# Redesigning a minibinder for a PTS EIIA domain

The target is a PTS EIIA type-2 domain-containing protein from Bacillales.

Target sequence: MRFLDTSLISLDVEAKDAQEAIRAAGQLLVEIGAAEDSYVEAMLTAFQEQGPYIVVAPHIAIPHAKAESGVHEASVSFVRLKQPVAFGHPENDPVELVFALGSSSSSEHIDLLRRLTTLLNEPTNIEALKAARTPEDIEGLIESSIIEQGE

Starting binder: GIREIAEYFLRNIEIVAKKDPELVRKVKKAIERFIRSGMTREDVEEVISELREIMKDFEHLEAHLELLAARLRRAVREAEAQ

Folding the sequences together gives this model.
Amino acid sequence: MRFLDTSLISLDVEAKDAQEAIRAAGQLLVEIGAAEDSYVEAMLTAFQEQGPYIVVAPHIAIPHAKAESGVHEASVSFVRLKQPVAFGHPENDPVELVFALGSSSSSEHIDLLRRLTTLLNEPTNIEALKAARTPEDIEGLIESSIIEQGE
Amino acid sequence: GIREIAEYFLRNIEIVAKKDPELVRKVKKAIERFIRSGMTREDVEEVISELREIMKDFEHLEAHLELLAARLRRAVREAEAQ
């Protein structure tokens, strides 16, 4: 499992629209070898066909695909957009924080979702994600969050 | 609080799953019943379990459900600590 490693984080990313934002987040999974290009295309297709269901909270999207994933290792990437973009959600737009989720099994998928939603459920974590200057700042945040949750 | 978390979830399901009116109806019924309950820890776990069954064939909505579960569990924990 690769959960928000520094190699999976890209800050101040320029994207003109939701498709570019989704592709940027998915490409991080491809670059580390966790996912194939076909998985990125599957995420884009799911978004195009099903609309903004991936915008789960104000300003936050979790792009993912299912079924025929080209995923080799359970992973989560993070892209913070330099300028927030519209994904088409009437209440949660615009999106600034994009987390691409890659899993090869239902159990990996649920484990990643639980870990990610626990992180996102803490408002101070959201503020820290918005304020991070380097991927290493986010690595420190995740380690602190794990310690608090483990108690 | 707990009520607002549940209402927000329902509104999002109504938005993103509007093409599945039977799903929306079942989710709405479960959320409305939960809101009229005592919204205790036991009620929170029961509504999460009910929603998992209702939504089991809608894998694209799993993130919404897991976020709801995390938010409800935190909110009831905070309420019990008062």
């Amino acid at each position: 499992m690769r959960f928000l490693d520094t190699s999976l984080i890209s800050l101040d990313v320029e994207a003109k629209d939701a498709q570019e934002a989704i592709r940027a987040a998915g490409q991080l999974l491809v670059e580390i070898g966790a996912a194939e290009d076909s998985y990125v295309e599957a995420m884009l297709t799911a978004f195009q066909e099903q609309g903004p269901y991936i915008v789960v909270a104000p300003h936050i999207a979790i792009p993912h695909a299912k079924a025929e994933s080209g995923v080799h290792e359970a992973s989560v990437s993070f892209v913070r957009l330099k300028q927030p973009v519209a994904f088409g959600h009437p209440e949660n737009d615009p999106v600034e924080l994009v987390f691409a989720l890659g899993s090869s099994s239902s159990s990996e998928h649920i484990d990643l979702l639980r870990r990610l939603t626990t992180l996102l459920n803490e408002p101070t974590n959201i503020e820290a994600l918005k304020a991070a200057r380097t991927p290493e700042d986010i690595e420190g945040l995740i380690e602190s969050s794990i310690i608090e949750q483990g108690e | 609080g707990i009520r607002e978390i549940a209402e927000y979830f329902l509104r999002n399901i109504e938005i993103v799953a509007k093409k599945d009116p039977e799903l929306v109806r079942k989710v709405k019924k479960a959320i409305e019943r939960f809101i009229r309950s005592g919204m205790t820890r036991e009620d929170v776990e029961e509504v999460i379990s009910e929603l998992r069954e209702i939504m089991k064939d809608f894998e694209h909505l799993e993130a919404h459900l897991e976020l709801l579960a995390a938010r409800l569990r935190r909110a009831v924990r905070e309420a019990e600590a008062q």

Every structure and binding outcome here is a computed prediction, not a measurement.

## The target's His89 loop and its surroundings

Step 1. The binder's Ile15 rests against target His89, Pro90 and Glu91, while its Arg71 grazes Asn121. Are Ile15→Met and Arg71→Tyr likely to harm binding?

Result: Yes, likely harmful, so the starting design remains the template, the best design so far. Tyr71 settles against Asn121, but Met15 loses His89, suggesting a poorer fit to the loop.

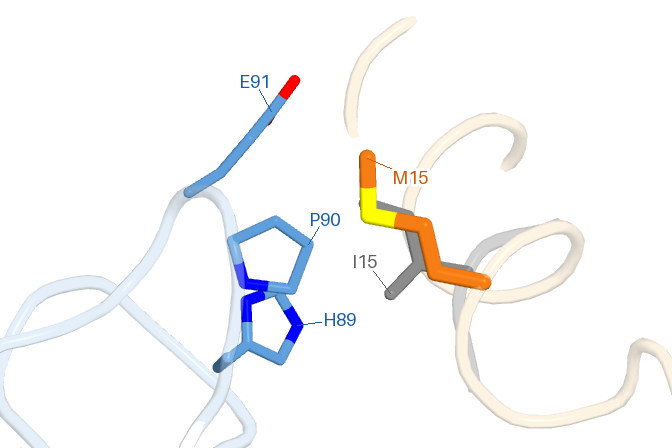
Ile15→Met by target His89, Pro90 and Glu91, with the old side chain gray, the new one orange and target residues blue. The close-ups each come from a single predicted structure, whose polar contacts are dashed; a bond that most other predictions lack is treated as absent in the text.

Step 2. Binder Leu61 brushes target Tyr53, and Glu62 hydrogen-bonds to His109. Does a variant with Leu61→Ile and Glu62→Asp bind more tightly?

Result: No, about as tightly in the prediction, and the template stands. Ile61 loses its marginal contact, while Asp62 keeps the bond and reaches Leu113. These conservative replacements seem to disturb little.

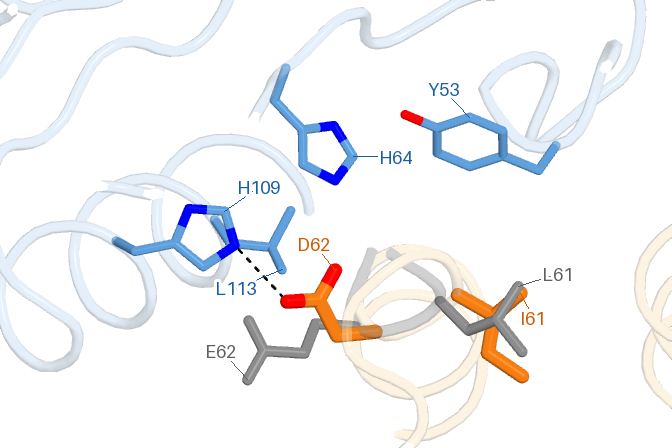
Leu61→Ile and Glu62→Asp with target Tyr53, His64, His109 and Leu113.

Step 3. Binder Asn12 hydrogen-bonds to target His89 and Asn92, and Glu62 to His109. Do Asn12→Gln and Glu62→Ser make a better binder?

Result: Yes, they are predicted to, and both enter the template. Gln12 keeps both bonds, Ser62 only skims the target, and binder His64 loses a bond to target Tyr53's backbone. These contacts do not explain the gain.

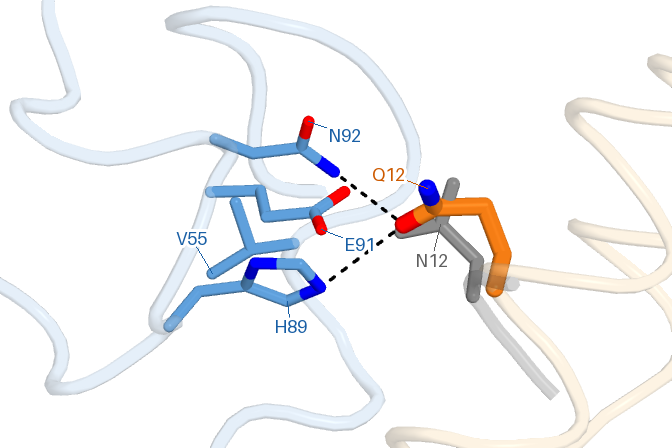
Asn12→Gln with target Val55, His89, Glu91 and Asn92.

Step 4. Binder Gln12 bonds to target His89 and Asn92, and His60 lies against Gln50 and Tyr53. Is the Gln12→Thr, His60→Phe version better than the template?

Result: No, it is predicted to be far poorer. Phe60 keeps the same neighbors, but Thr12 loses both bonds, probably because it is too short.

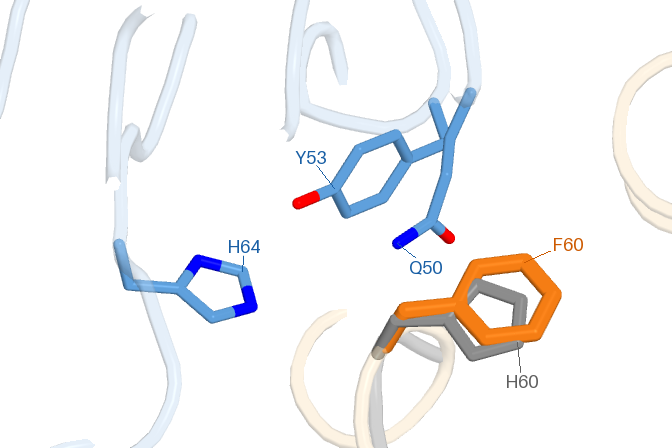
His60→Phe with target Gln50, Tyr53 and His64.

## Around target Glu91 and Asn92

Step 5. Binder Tyr8 hydrogen-bonds to target Asn92, and Arg11 forms a salt bridge with Glu91. How do Tyr8→Ser and Arg11→Tyr look for binding?

Result: Poor; predicted binding deteriorates sharply. Ser8 no longer holds the target, and Tyr11 hydrogen-bonds to Glu91 without complementing its charge. Either loss could loosen helix 1.

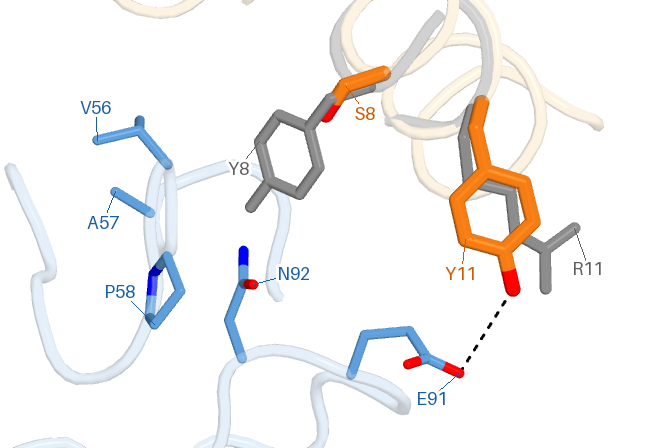
Tyr8→Ser and Arg11→Tyr with target Val56, Glu91 and Asn92.

Step 6. Binder Val16 leans on target Tyr53, and Glu59 hydrogen-bonds to Ser106. Are Val16→Ile and Glu59→Ala likely to harm binding?

Result: Yes, likely harmful. Ile16 still meets Tyr53, while Ala59 loses contact. The missing bond or isoleucine's extra bulk may be responsible.

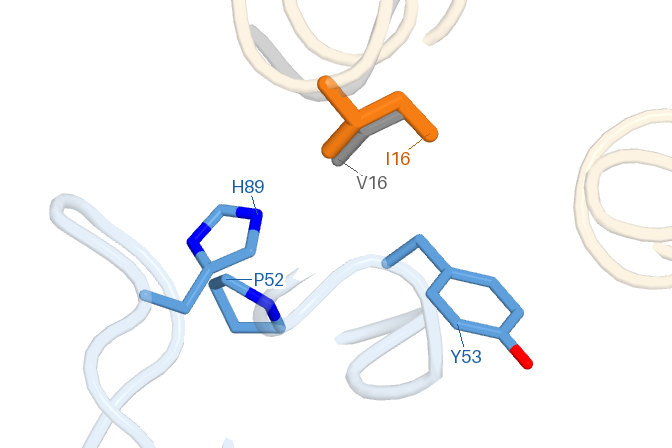
Val16→Ile with target Pro52, Tyr53 and His89.

Step 7. Binder Tyr8 bonds to target Asn92, while Glu66 lies against Leu113 and pairs with Arg114. Does the Tyr8→Gln, Glu66→Gln variant bind more tightly?

Result: No, far less tightly, by prediction. Gln8 finds no lasting partner, and neutral Gln66 touches Leu113 and Thr117 but forfeits the salt bridge. Two polar anchors vanish together, plausibly explaining the drop.

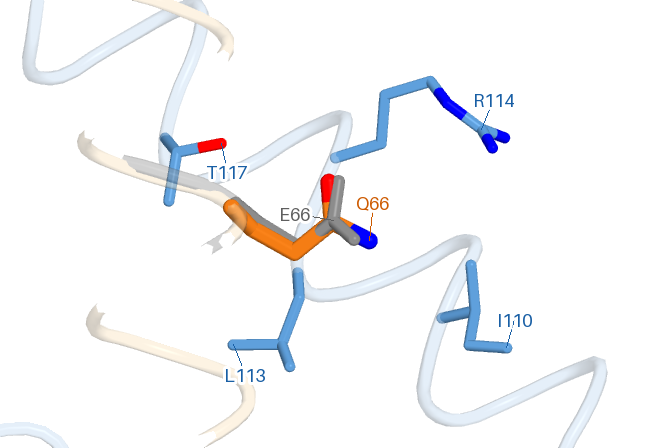
Glu66→Gln with target Ile110, Leu113, Arg114 and Thr117.

Step 8. Binder Ile15 sits against target His89, Pro90 and Glu91, and Ala63 against Leu113. Do Ile15→His and Ala63→Pro make a better binder?

Result: Yes, the prediction improves, and both join the template. His15 keeps the packing against His89 and Pro90 and hydrogen-bonds to Glu91. Pro63 touches target His64 as well as Leu113, and binder Ser62 now bonds to His109. A polar ring may suit this partly charged loop, and proline may fill more space; their contributions cannot be separated.

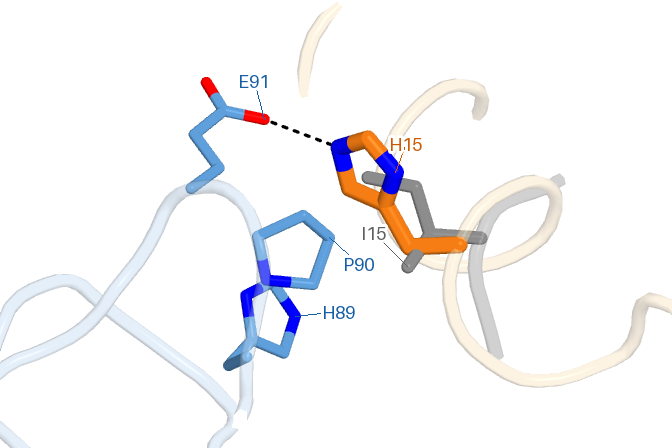
Ile15→His with target His89, Pro90 and Glu91.

## Target Asn121, Glu122 and Tyr53

Step 9. Binder Glu32 has no stable target contact, Arg52 sits near the like-charged target Arg114, and Ala70 touches Asn121, bonding through its backbone. Is the version with Glu32→Tyr, Arg52→Gln and Ala70→Thr better than the template?

Result: No, they are predicted to be on par, so none is kept. Neither Tyr32 nor Gln52 engages the target, while Thr70 bonds to Thr117 in place of Asn121. Trading one bond for another may gain little, and removing the like charge brings no evident benefit.

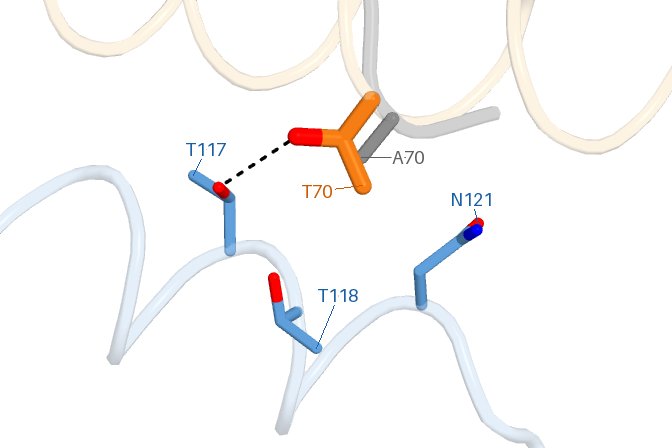
Ala70→Thr with target Thr117, Thr118 and Asn121.

Step 10. Binder His60 touches target Tyr53 and makes a backbone bond to target His64, while Arg74 pairs with Glu122. How do His60→Phe and Arg74→Asn look for binding?

Result: Poor; modelled binding deteriorates. Phe60 retains both contacts, but binder Leu61 slips off Tyr53 and Asn74 loses the salt bridge. Phenylalanine features in a second decline, so this site may prefer histidine's smaller, polar ring.

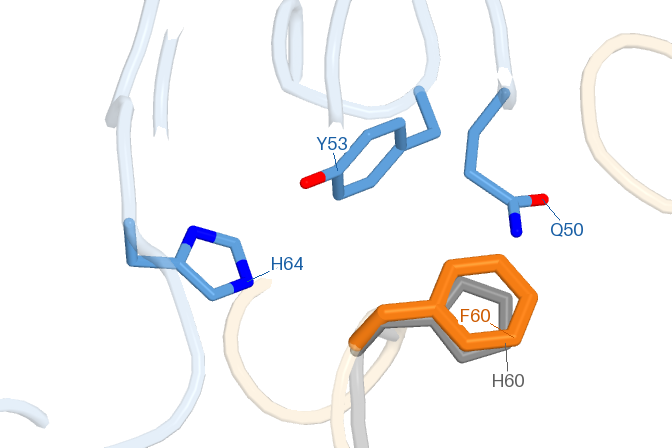
His60→Phe with target Gln50, Tyr53 and His64.

Step 11. Binder Arg11 pairs with target Glu91, His60 meets Tyr53 and His64, and Arg71 grazes Asn121. Are Arg11→Trp, His60→Tyr and Arg71→Leu likely to harm binding?

Result: Yes, likely very harmful. The variant cannot be placed reliably on the target, so its contacts are unknown. Losing the charge opposite Glu91 is one possible cause.

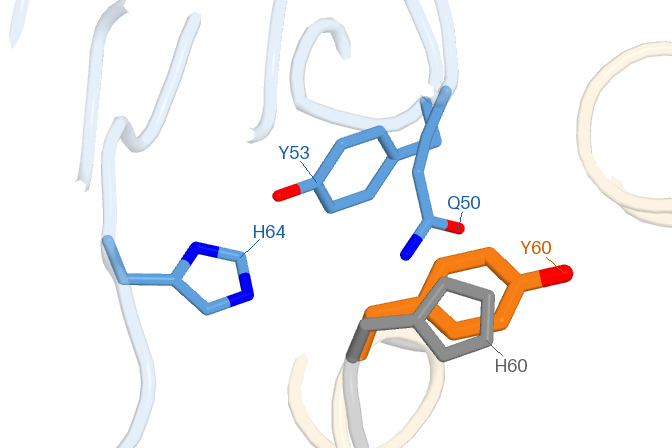
His60→Tyr laid onto the template's pose, with target Gln50, Tyr53 and His64.

Step 12. Binder Arg11 and Arg74 form salt bridges with target Glu91 and Glu122, respectively. Does the Arg11→Met, Arg74→Lys variant bind more tightly?

Result: No, much less tightly in the model. Lys74 preserves its bridge, but Met11 hardly reaches Glu91, and binder Gln12 and His15 lose their bonds to it too. Arg11 may hold this small network together.

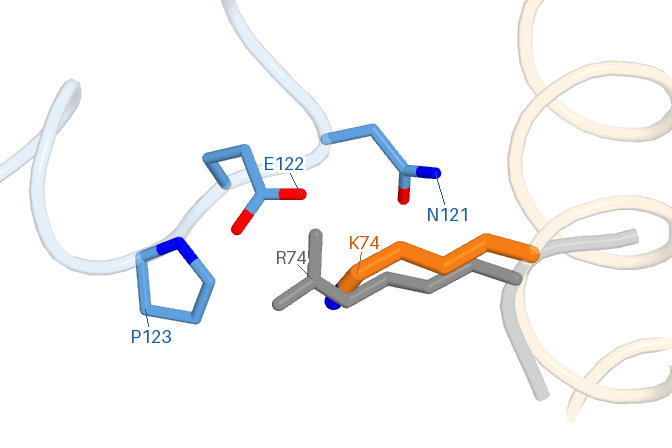
Arg74→Lys with target Asn121, Glu122 and Pro123.

Step 13. Binder Ile2 is off the interface, Gln12 now bonds to target His89, Glu91 and Asn92, and Ala70 to Asn121. Do Ile2→Leu, Gln12→Asn and Ala70→Val make a better binder?

Result: No, a worse one is predicted. Leu2 stays clear of the target, Asn12 misses Glu91, and Val70 touches Thr117 and Asn121 without a hydrogen bond. Glutamine's extra reach may matter.

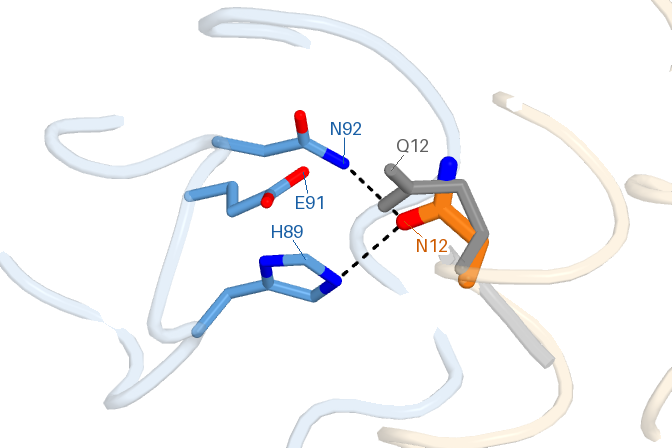
Gln12→Asn with target His89, Glu91 and Asn92.

## Binder helix 4 and the region of target Arg114

Step 14. Binder Arg71 brushes target Asn121, and Arg74 pairs with Glu122. Is the Arg71→Asp, Arg74→Lys version better than the template?

Result: No, it is predicted to be far poorer, with no trustworthy binding arrangement. An acid near target Glu122 might be repelled, though no contacts confirm this.

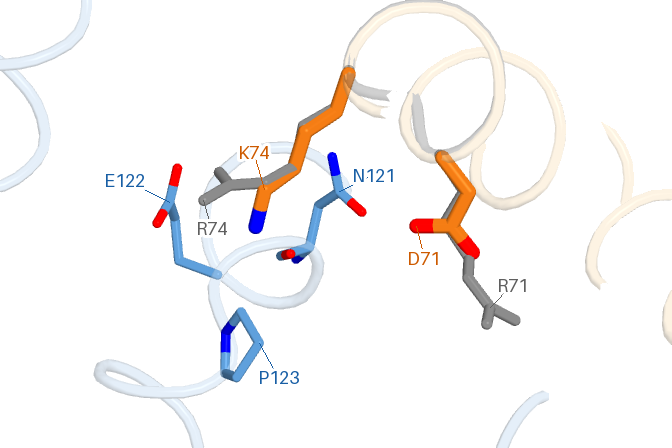
Arg71→Asp and Arg74→Lys laid onto the template's pose, with target Asn121, Glu122 and Pro123.

Step 15. Binder Leu61 rests on target Tyr53, while Glu66 touches Leu113 and pairs with Arg114. How do Leu61→Gln and Glu66→Arg look for binding?

Result: Poor; computed binding falls steeply, and the binder's placement becomes uncertain. Arg66 would face another positive charge, probably turning attraction into repulsion, and Gln61 may suit the tyrosine ring less well.

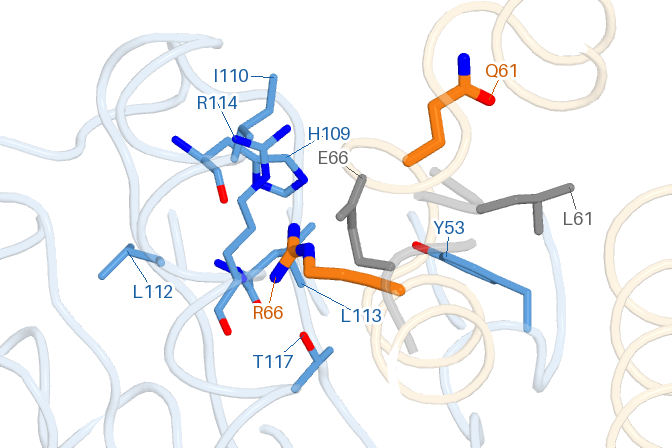
Leu61→Gln and Glu66→Arg laid onto the template's pose, with target Tyr53, Leu113 and Arg114.

Step 16. Binder Glu42 makes no lasting target contact, Ala70 bonds to target Asn121, and Arg74 pairs with Glu122. Are Glu42→Lys, Ala70→Thr and Arg74→Ala likely to harm binding?

Result: No, likely beneficial, and all three enter the template. Lys42 stays off the interface, Thr70 bonds to Thr117 and packs against it and Asn121, and Ala74 gives up the salt bridge, which seems dispensable here. Thr70 made the same contacts in step 9 without a gain, so contacts alone do not explain this one.

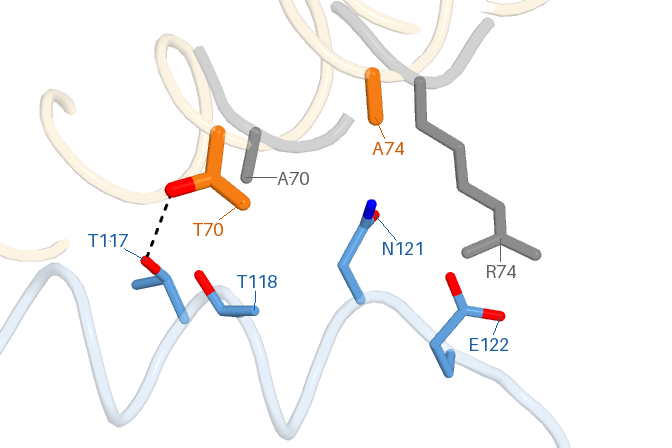
Ala70→Thr and Arg74→Ala with target Thr117, Thr118, Asn121 and Glu122.

Step 17. Binder Glu66 lies against target Ile110 and Leu113 and pairs with Arg114, while Arg71 skims Asn121. Does the Glu66→Val, Arg71→Tyr variant bind more tightly?

Result: No, it is expected to bind far less tightly. Val66 touches Leu113 and Arg114, and Tyr71 meets Asn121, but this packing apparently cannot replace the charge pair.

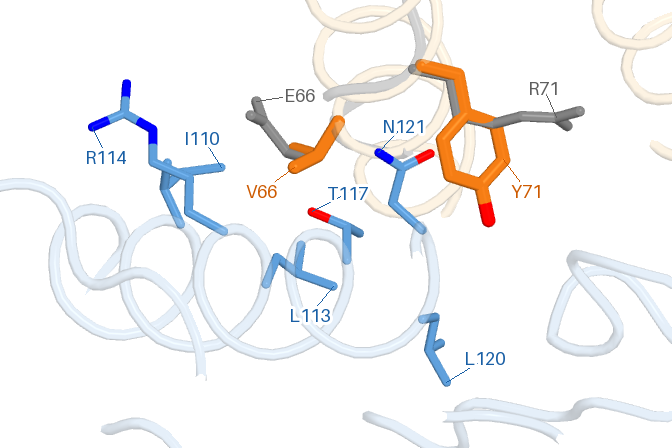
Glu66→Val and Arg71→Tyr with target Ile110, Leu113, Arg114 and Asn121.

Step 18. Binder Tyr8 bonds to target Asn92, and Arg52 sits near Arg114. Do Tyr8→Asp and Arg52→His make a better binder?

Result: No, the prediction is worse. Neither new residue holds the target. Like serine and glutamine before it, Asp8 probably lacks tyrosine's reach.

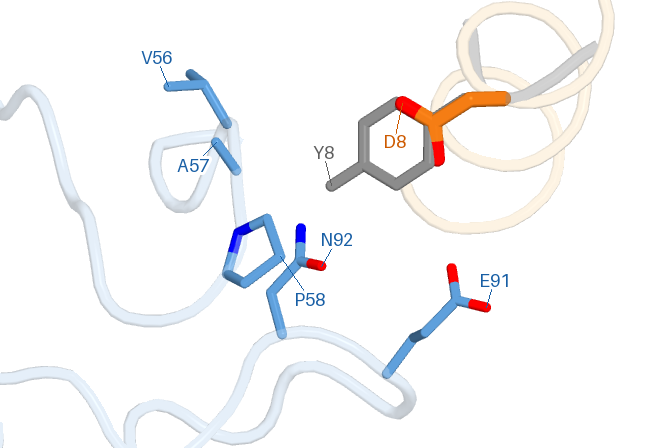
Tyr8→Asp with target Val56, Glu91 and Asn92.

## What this target wants

The best design is the template from step 16, carrying Asn12→Gln, Ile15→His, Glu42→Lys, Glu62→Ser, Ala63→Pro, Ala70→Thr and Arg74→Ala. It is predicted to bind far better than the start, with a confidently modelled interface.

Final binder: GIREIAEYFLRQIEHVAKKDPELVRKVKKAIERFIRSGMTRKDVEEVISELREIMKDFEHLSPHLELLATRLRAAVREAEAQ

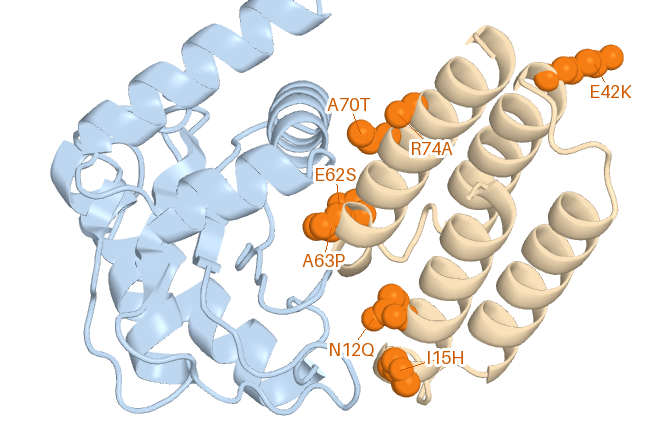
The final complex, with the target pale blue, the binder pale orange and side chains that differ from the start as orange spheres.

On binder helix 1, the predictions favor polar side chains that reach the target loop from His89 to Asn92: Tyr8 for Asn92, positively charged Arg11 for Glu91, and Gln12 and His15 for further hydrogen bonds. Val16 supplies packing against target Tyr53.

On helix 4, they favor an acid at position 66, opposite target Arg114. Around it, binder His60 and Leu61 cover Tyr53, compact Ser62 and Pro63 meet His109 and Leu113, binder His64 and Leu67 rest on Val56, and Thr70 offers a hydroxyl to Thr117. Position 74 need not be charged.

The predictions argue against shortening binder residues 8 or 12, removing the charge at 11 or 66, and putting larger aromatics at 60. Every variant replacing Arg71 also fares worse, despite its slight contact. Because replacements always come in groups, each preference remains an inference.